The target is the REDY-like protein HapK, from Mycobacteriaceae.

Target sequence: MPISAVNTFRLRSGVTAEQFERFSADLDRPTCLAFDVVLGFEVYLVDGADGASEATGDVTGASADVVEIMTVSSWPEWERVRDSSPELKPVVQRFDELVEPGSVATLLTRKTTLPQEI

Starting nanobody, numbered sequentially along its chain: QVQLQESGGGSVQAGGSLRLSCVASGSISDIRLVDWYRQAPGKQRELVAGIISSGSTMYGDFVKGRFTISRDNAKNTVYLQMDSLKPEDTAVYYCAAALWGEPITDDLYWGHGTQVTVSS

Here is the predicted structure of the unmutated complex.
């Protein structure tokens, strides 16, 4: 059953959205999408939230700068591949340069599939 | 599995210096990053500095220019050199580590903390 991991996180001080977007486009997404278990990988920059204050675009104490959605065919298989693949080490090292550790949160989700009744 | 032990805290006058140490043991070859955090009474814990496996360093906005993080791989130790200390720097300082082969979520391994007190 496919699982969509929804990751949210903040960028480190001094890191721009453009720097992260280049990492996403040039390294993270291409490397991850090359694995058969990865069905999709979409990345969104947070521009603010509905009701955010005019001062900073802050979202009622929320501090996410990026939302990622990675869809995999099997979460256990993705965990095994992620943890054993040497080509992902440079990706994680660059991620660590750009992202504030301790800010990463992950929700594991499944798509709703209610059939239409006949 | 990694264990972290902080040391080097104490009391100093404003404008003084301290060097904190974080000694790692256990699965130290798997360390991906080491960060220093601090927490003052009644405040949320905040990032002070970090060093990742490539050797790149990062600092919180409030720290720029006053503190320096470094690593001695032969001793499995990460240092935080704190100069030009201010009373606002008074807090318990914690080191924390993340390991390769684990989720990049916020499950860090934490030390027990060392108290830093800066008097005016």
């Amino acid at each position: 059953m496919p699982i969509s991991a929804v990751n949210t996180f903040r960028l480190r001080s001094g890191v721009t959205a453009e720097q992260f977007e280049r990492f996403s486009a040039d390294l993270d997404r291409p490397t991850c999408l090359a694995f058969d278990v990865v069905l999709g990988f979409e990345v969104y920059l947070v521009d603010g939230a509905d009701g955010a204050s005019e001062a900073t675009g802050d979202v009622t104490g929320a501090s996410a700068d990026v939302v990622e959605i990675m869809t995999v065919s099997s979460w256990p298989e993705w965990e095994r591949v992620r943890d054993s693949s040497p080509e992902l080490k440079p990706v994680v090292q660059r991620f660590d340069e750009l992202v504030e550790p301790g800010s990463v949160a992950t929700l594991l989700t499944r798509k709703t599939t209610l059939p239409q009744e006949i | 599995q990694v264990q972290l032990q902080e040391s080097g805290g104490g009391s100093v006058q404003a404008g003084g210096s301290l060097r904190l140490s974080c000694v790692a043991s256990g699965s130290i070859s798997d360390i991906r990053l080491v960060d220093w955090y601090r927490q003052a009474p009644g405040k949320q814990r905040e990032l002070v500095a970090g060093i990742i496996s490539s050797g790149s360093t990062m600092y919180g906005d409030f720290v720029k220019g006053r503190f320096t993080i470094s690593r001695d791989n032969a001793k499995n130790t990460v240092y935080l050199q704190m100069d030009s200390l201010k009373p606002e720097d008074t807090a318990v300082y914690y080191c924390a580590a993340a390991l390769w082969g684990e989720p990049i979520t916020d499950d860090l391994y934490w030390g027990h903390g060392t108290q830093v007190t800066v008097s005016s």

All structures and binding effects here are predictions from computer-modelled interfaces, not measurements.

Q: In round 1, does S56->W + W100->E undermine the starting design's predicted binding? Binder S56, in CDR2, hydrogen-bonds to target E97, while W100, in CDR3, rests against target K89, V92 and Q93.

A: No, it is predicted to keep pace, though in a different pose. W56 lies against target F23, D26, L27 and R94 and hydrogen-bonds to D26, while the binder's E100 finds no lasting partner. The new patch may offset the lost one. The starting design remains the baseline.

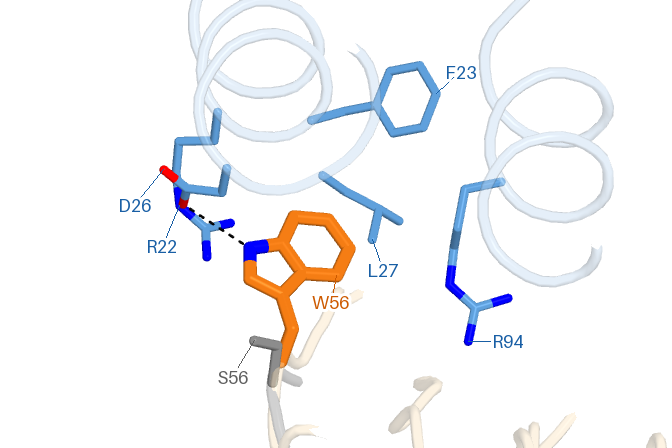
S56->W near target F23, D26, L27 and R94, with the old binder overlaid on the new pose, the old side chain gray, the new one orange and target residues blue. Throughout, dashed lines are the polar contacts of just the one model drawn; the discussion ignores those that don't recur across predictions.

Q: Does I104->A + T105->I impair predicted binding? In CDR3, I104 leans on target F95 and T105 on target T106.

A: Yes, predicted binding is severely impaired, and the baseline stays. No reliable pose emerges. Alanine may be too short to cover F95, but either edit could be responsible.

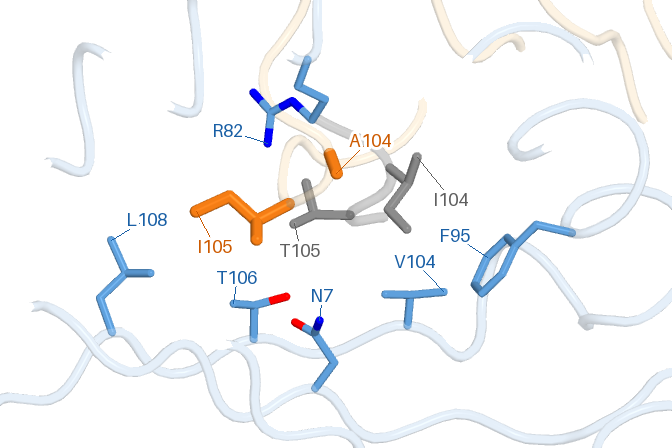
I104->A + T105->I near target R82, F95, V104 and T106.

Q: Is the D35->P + S54->T variant expected to hold onto the target as well as before? D35, in CDR1, grazes target R12 and P101, and S54, in CDR2, grazes target Q93 and E97.

A: No, its predicted hold is far weaker, so both edits are dropped. The model cannot place it with confidence. Such light contacts explain little, although proline could disturb the strand beneath CDR1.

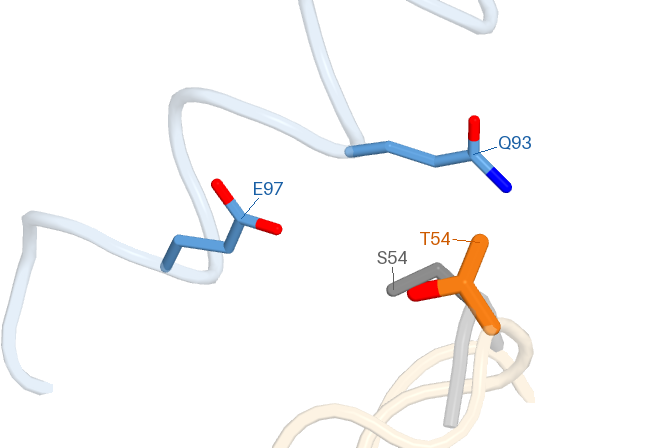
S54->T near target Q93 and E97.

Q: Is R32->Q + L33->V + P103->D predicted to be affinity-enhancing, affinity-reducing or affinity-neutral? In CDR1, R32 touches target V92 and forms a salt bridge with target D96, and L33 sits against target D96 and P101. P103, in CDR3, brushes target R82.

A: Strongly affinity-reducing in the prediction, and the baseline stands. The pose becomes uncertain. Glutamine lacks the charge to pair with D96, a plausible cost that cannot be separated from the other two edits.

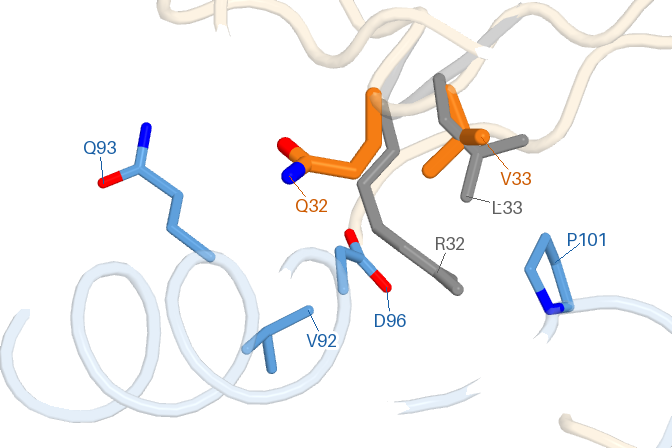
R32->Q + L33->V near target V92, Q93, D96 and P101.

Q: Does L33->Y + S54->P + G101->R undermine the modelled interface? Binder L33 contacts target D96 and P101, S54 skims target Q93 and E97, and G101, in CDR3, skims target D83.

A: Yes, predicted binding falls sharply, and nothing is kept. There is no dependable pose to inspect. Tyrosine may crowd the leucine's site, or proline may strain CDR2.

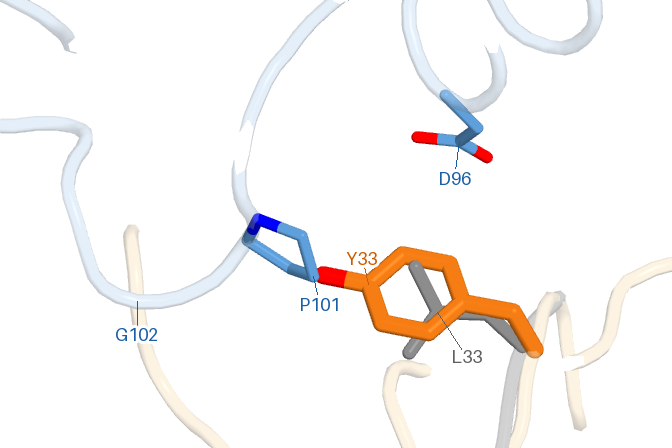
L33->Y near target D96, P101 and G102.

Q: Does L33->F + T105->G impair predicted binding? Binder L33 lies against target D96 and P101, and T105 against target T106.

A: Yes, heavily in the model, so the baseline is unchanged. Again the binder has no clear placement. Phenylalanine preserves hydrophobicity but perhaps not fit, and glycine could loosen CDR3.

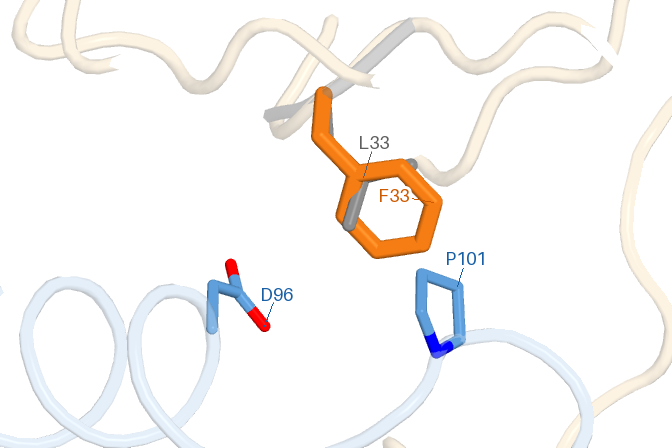
L33->F near target D96 and P101.

Q: Is the S54->N + E102->R + I104->F variant expected to hold on as well as before? Binder S54 just reaches target Q93 and E97, E102 in CDR3 has no regular partner, and I104 contacts target F95.

A: Yes, and even better by prediction, so it becomes the baseline. N54 hydrogen-bonds to target E97. F104 spreads over target R82, V91, V92 and F95, and neighbouring P103 settles against target D83 and V92. Fuller coverage of this largely hydrophobic patch and the new hydrogen bond probably outweigh placing R102 near the like charge of target R82, though no edit is tested alone.

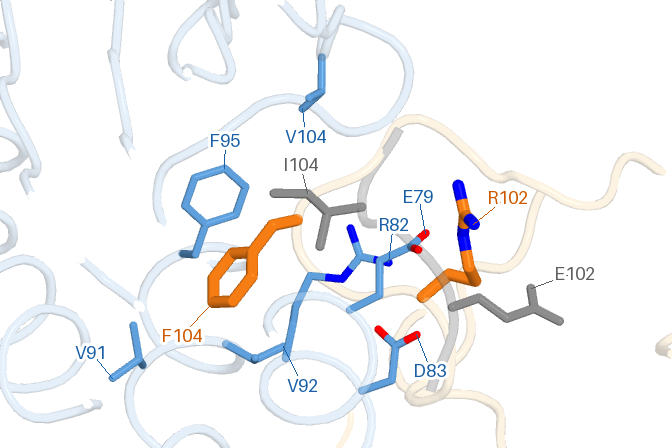
I104->F + E102->R near target R82, D83, V91, V92 and F95.

Q: How does L33->D + S56->H affect predicted affinity: enhancing, reducing or neutral? Binder L33 rests on target D96 and P101, and S56 hydrogen-bonds to target E97.

A: It greatly reduces predicted affinity and is discarded. No convincing pose is found. Aspartate would replace a nonpolar contact with a negative charge beside the acidic D96, making it the likelier culprit.

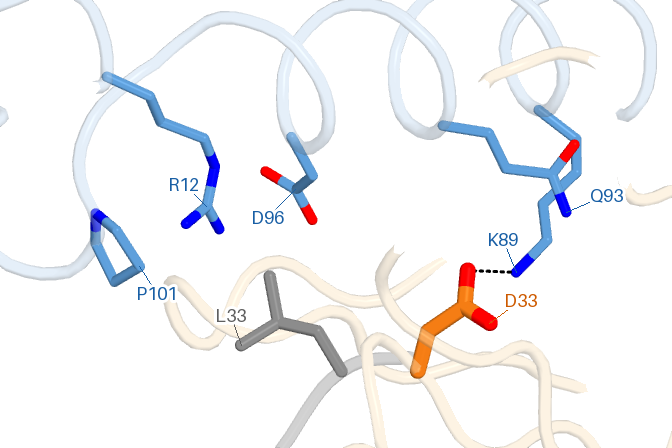
L33->D near target Q93, D96 and P101.

Q: Does G101->K + R102->K undermine the baseline's predicted binding? Binder G101 grazes target D83, and R102 sits close to the positively charged target R82.

A: No, it builds on it in the prediction, and both lysines are carried forward. K101 only brushes target D83, K102 brushes target R82 and D83, and binder R32 loses contact with target V92. Eased repulsion from R82 may help, but these faint contacts do not really explain the gain.

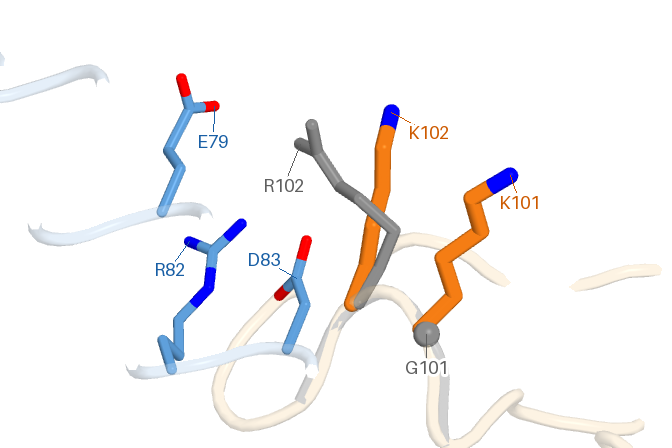
G101->K + R102->K near target E79, R82 and D83.

Q: Does S56->H + K102->R impair predicted binding? Binder S56 touches and hydrogen-bonds to target E97, while K102 lightly meets target R82 and D83.

A: No, predicted binding is left about the same, and the baseline is retained. H56 keeps both interactions with E97, and binder R32 regains target V92. R102 forms a salt bridge with target E79 and a backbone hydrogen bond with target D83, but again approaches target R82, so attraction and repulsion may cancel.

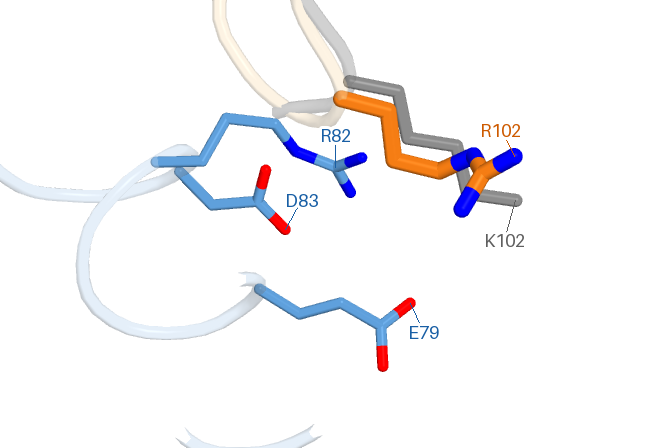
K102->R near target E79, R82 and D83.

Q: Is the I52->L + N54->G + F104->Q variant expected to hold on as well as before? In CDR2, I52 contacts target Q93 and E97, and N54 here rests on Q93. Binder F104 covers target R82, V91, V92 and F95.

A: No, it is predicted to hold on far less well and is set aside. L52 keeps only E97, G54 scarcely reaches Q93, and Q104 keeps only F95. Binder P103 leaves target D83, although R32 recovers target V92. Both loops lose coverage, and polar glutamine seems a poor substitute for the ring.

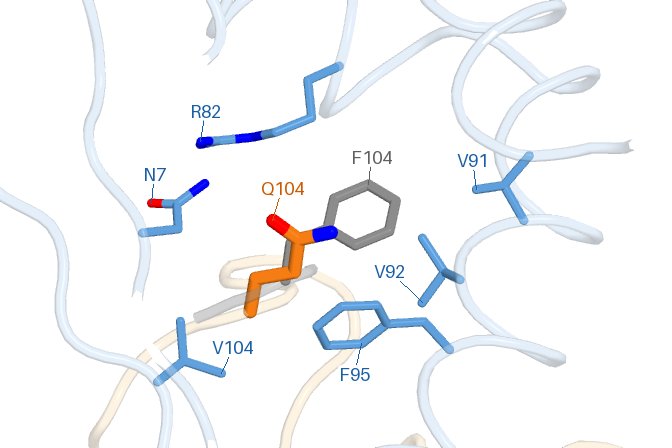
F104->Q near target R82, V91, V92 and F95.

Q: Is F104->P + T105->I affinity-enhancing, affinity-reducing or affinity-neutral in the model? Binder F104 spans target R82, V91, V92 and F95, while T105 skims target R82, P101 and V104.

A: Affinity-reducing in the model, so neither edit stays. P104 shifts to target T106, and I105 takes over F95. Binder R32 regains target V92, but S56, W100 and P103 lose their packing against target E97, Q93 and D83, respectively. Covering F95 alone apparently cannot replace the ring's broad fit.

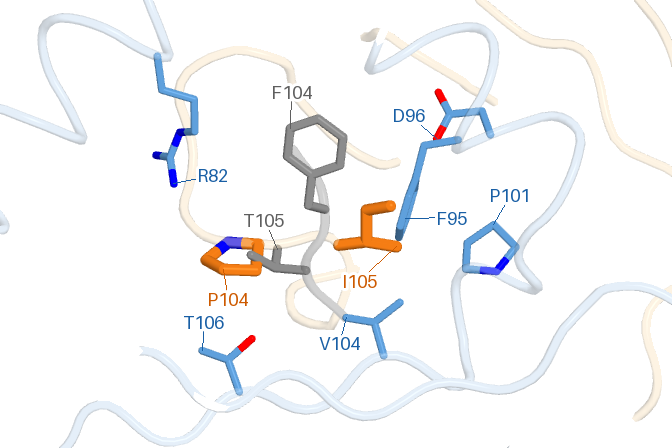
F104->P + T105->I near target R82, F95, V104 and T106.

Q: Does S56->H + M58->A undermine predicted binding? In CDR2, S56 touches and hydrogen-bonds to target E97, and M58 lies against target R12 and E97.

A: No, predicted binding improves, and this is the new baseline. H56 rests on E97 without the hydrogen bond, A58 only grazes R12, and the binder's framework L47 gains contact with target E100. Trimming methionine may let this face settle closer. S56->H brought no gain alongside K102->R, which hints at a role for alanine without proving it.

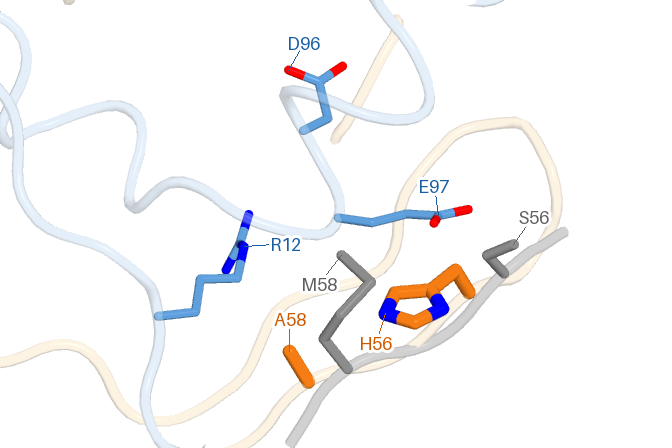
S56->H + M58->A near target R12, D96 and E97.

Q: Does L33->P + H56->F + L108->I impair predicted binding? Binder L33 contacts target D96 and P101, H56 contacts target E97, and L108, in CDR3, brushes target P101 and G102.

A: Yes, the predicted loss is large, and the baseline holds. No trustworthy pose remains. Proline may distort CDR1, and phenylalanine offers the acidic E97 no polar group.

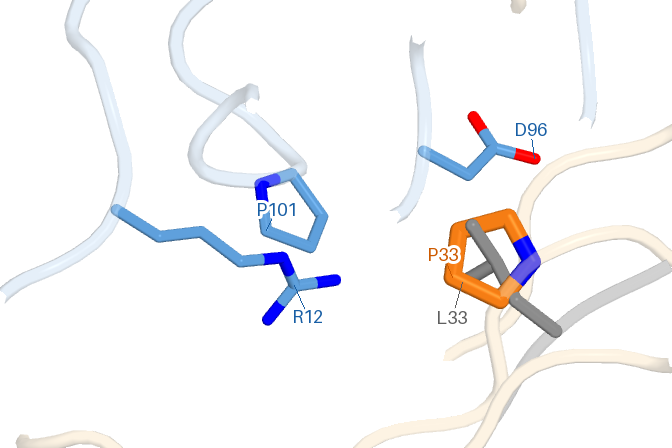
L33->P near target R12, D96 and P101.

Q: Is the A58->W + W100->A + F104->L variant expected to hold on as well as before? Binder A58 grazes target R12, W100 covers target K89, V92 and Q93, and F104 covers target R82, V91, V92 and F95.

A: No, its predicted hold is much poorer, and it is not kept. Its placement is unresolved. Removing both CDR3 rings probably sacrifices substantial buried surface, while tryptophan may crowd binder position 58.

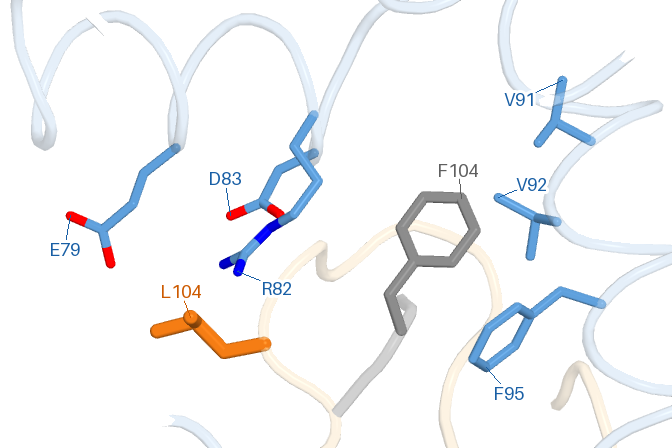
F104->L near target R82, V91, V92 and F95.

Q: Is D35->N + I52->L predicted to enhance affinity, reduce it or leave it unchanged? Binder D35 now forms a salt bridge with target R12, and I52 sits against target D96 and E97.

A: It reduces predicted affinity, so the baseline stays. L52 keeps both partners, but N35 loses the salt bridge and merely grazes target P101. Binder L47 moves from target E100 to P101, while R32 and L33 lose their packing against target D96 and P101, respectively. The missing charge is the likelier cause, though I52->L is never tested alone.

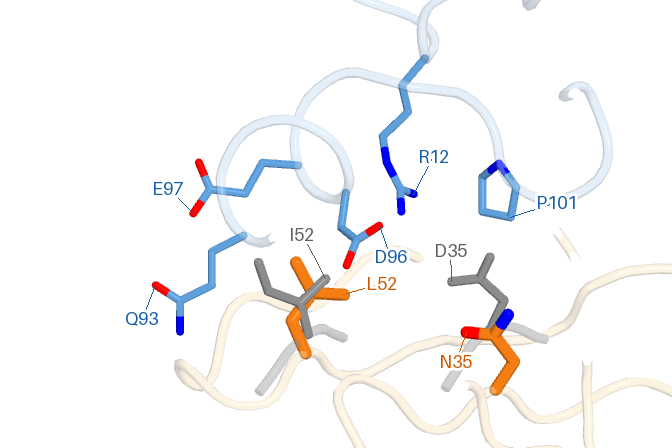
D35->N + I52->L near target R12, D96, E97 and P101.

The best design comes from round 13 and differs from the start by S54->N + S56->H + M58->A + G101->K + E102->K + I104->F. It is predicted to bind far better, with moderate confidence in the modelled interface.

Final sequence: QVQLQESGGGSVQAGGSLRLSCVASGSISDIRLVDWYRQAPGKQRELVAGIISNGHTAYGDFVKGRFTISRDNAKNTVYLQMDSLKPEDTAVYYCAAALWKKPFTDDLYWGHGTQVTVSS

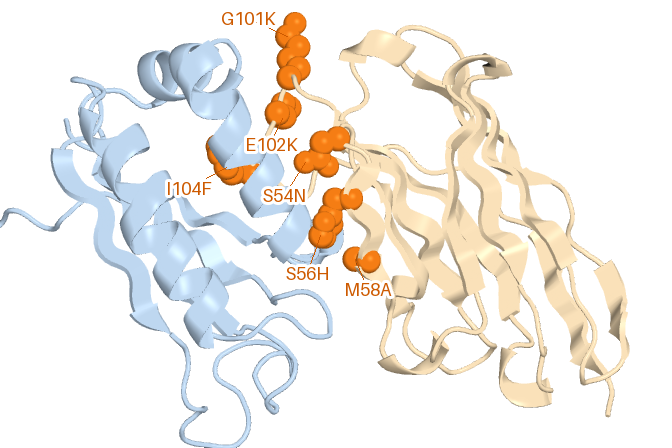
The final complex, with the target pale blue, the binder pale orange and side chains that differ from the start as orange spheres.

The predictions favor a binder that covers the target's helical surface with CDR3 rings: F104 over target R82, V91, V92 and F95, P103 beside it, and W100 over target K89, V92 and Q93. They also favor complementary charges, with binder R32 facing target D96 and binder D35 facing target R12. Leucine suits binder position 33, against target D96 and P101. Around target E97, the preferred CDR2 combines nonpolar I52 with polar N54 and H56, while a small residue at 58 accompanies contact between binder L47 and target E100. Lysines at binder positions 101 and 102 are favored for less clear reasons.

The predictions argue against replacing binder L33, shrinking F104, neutralizing R32 or D35, or introducing prolines at the positions tried. Each of these edits came with others, so the evidence against any single one is indirect.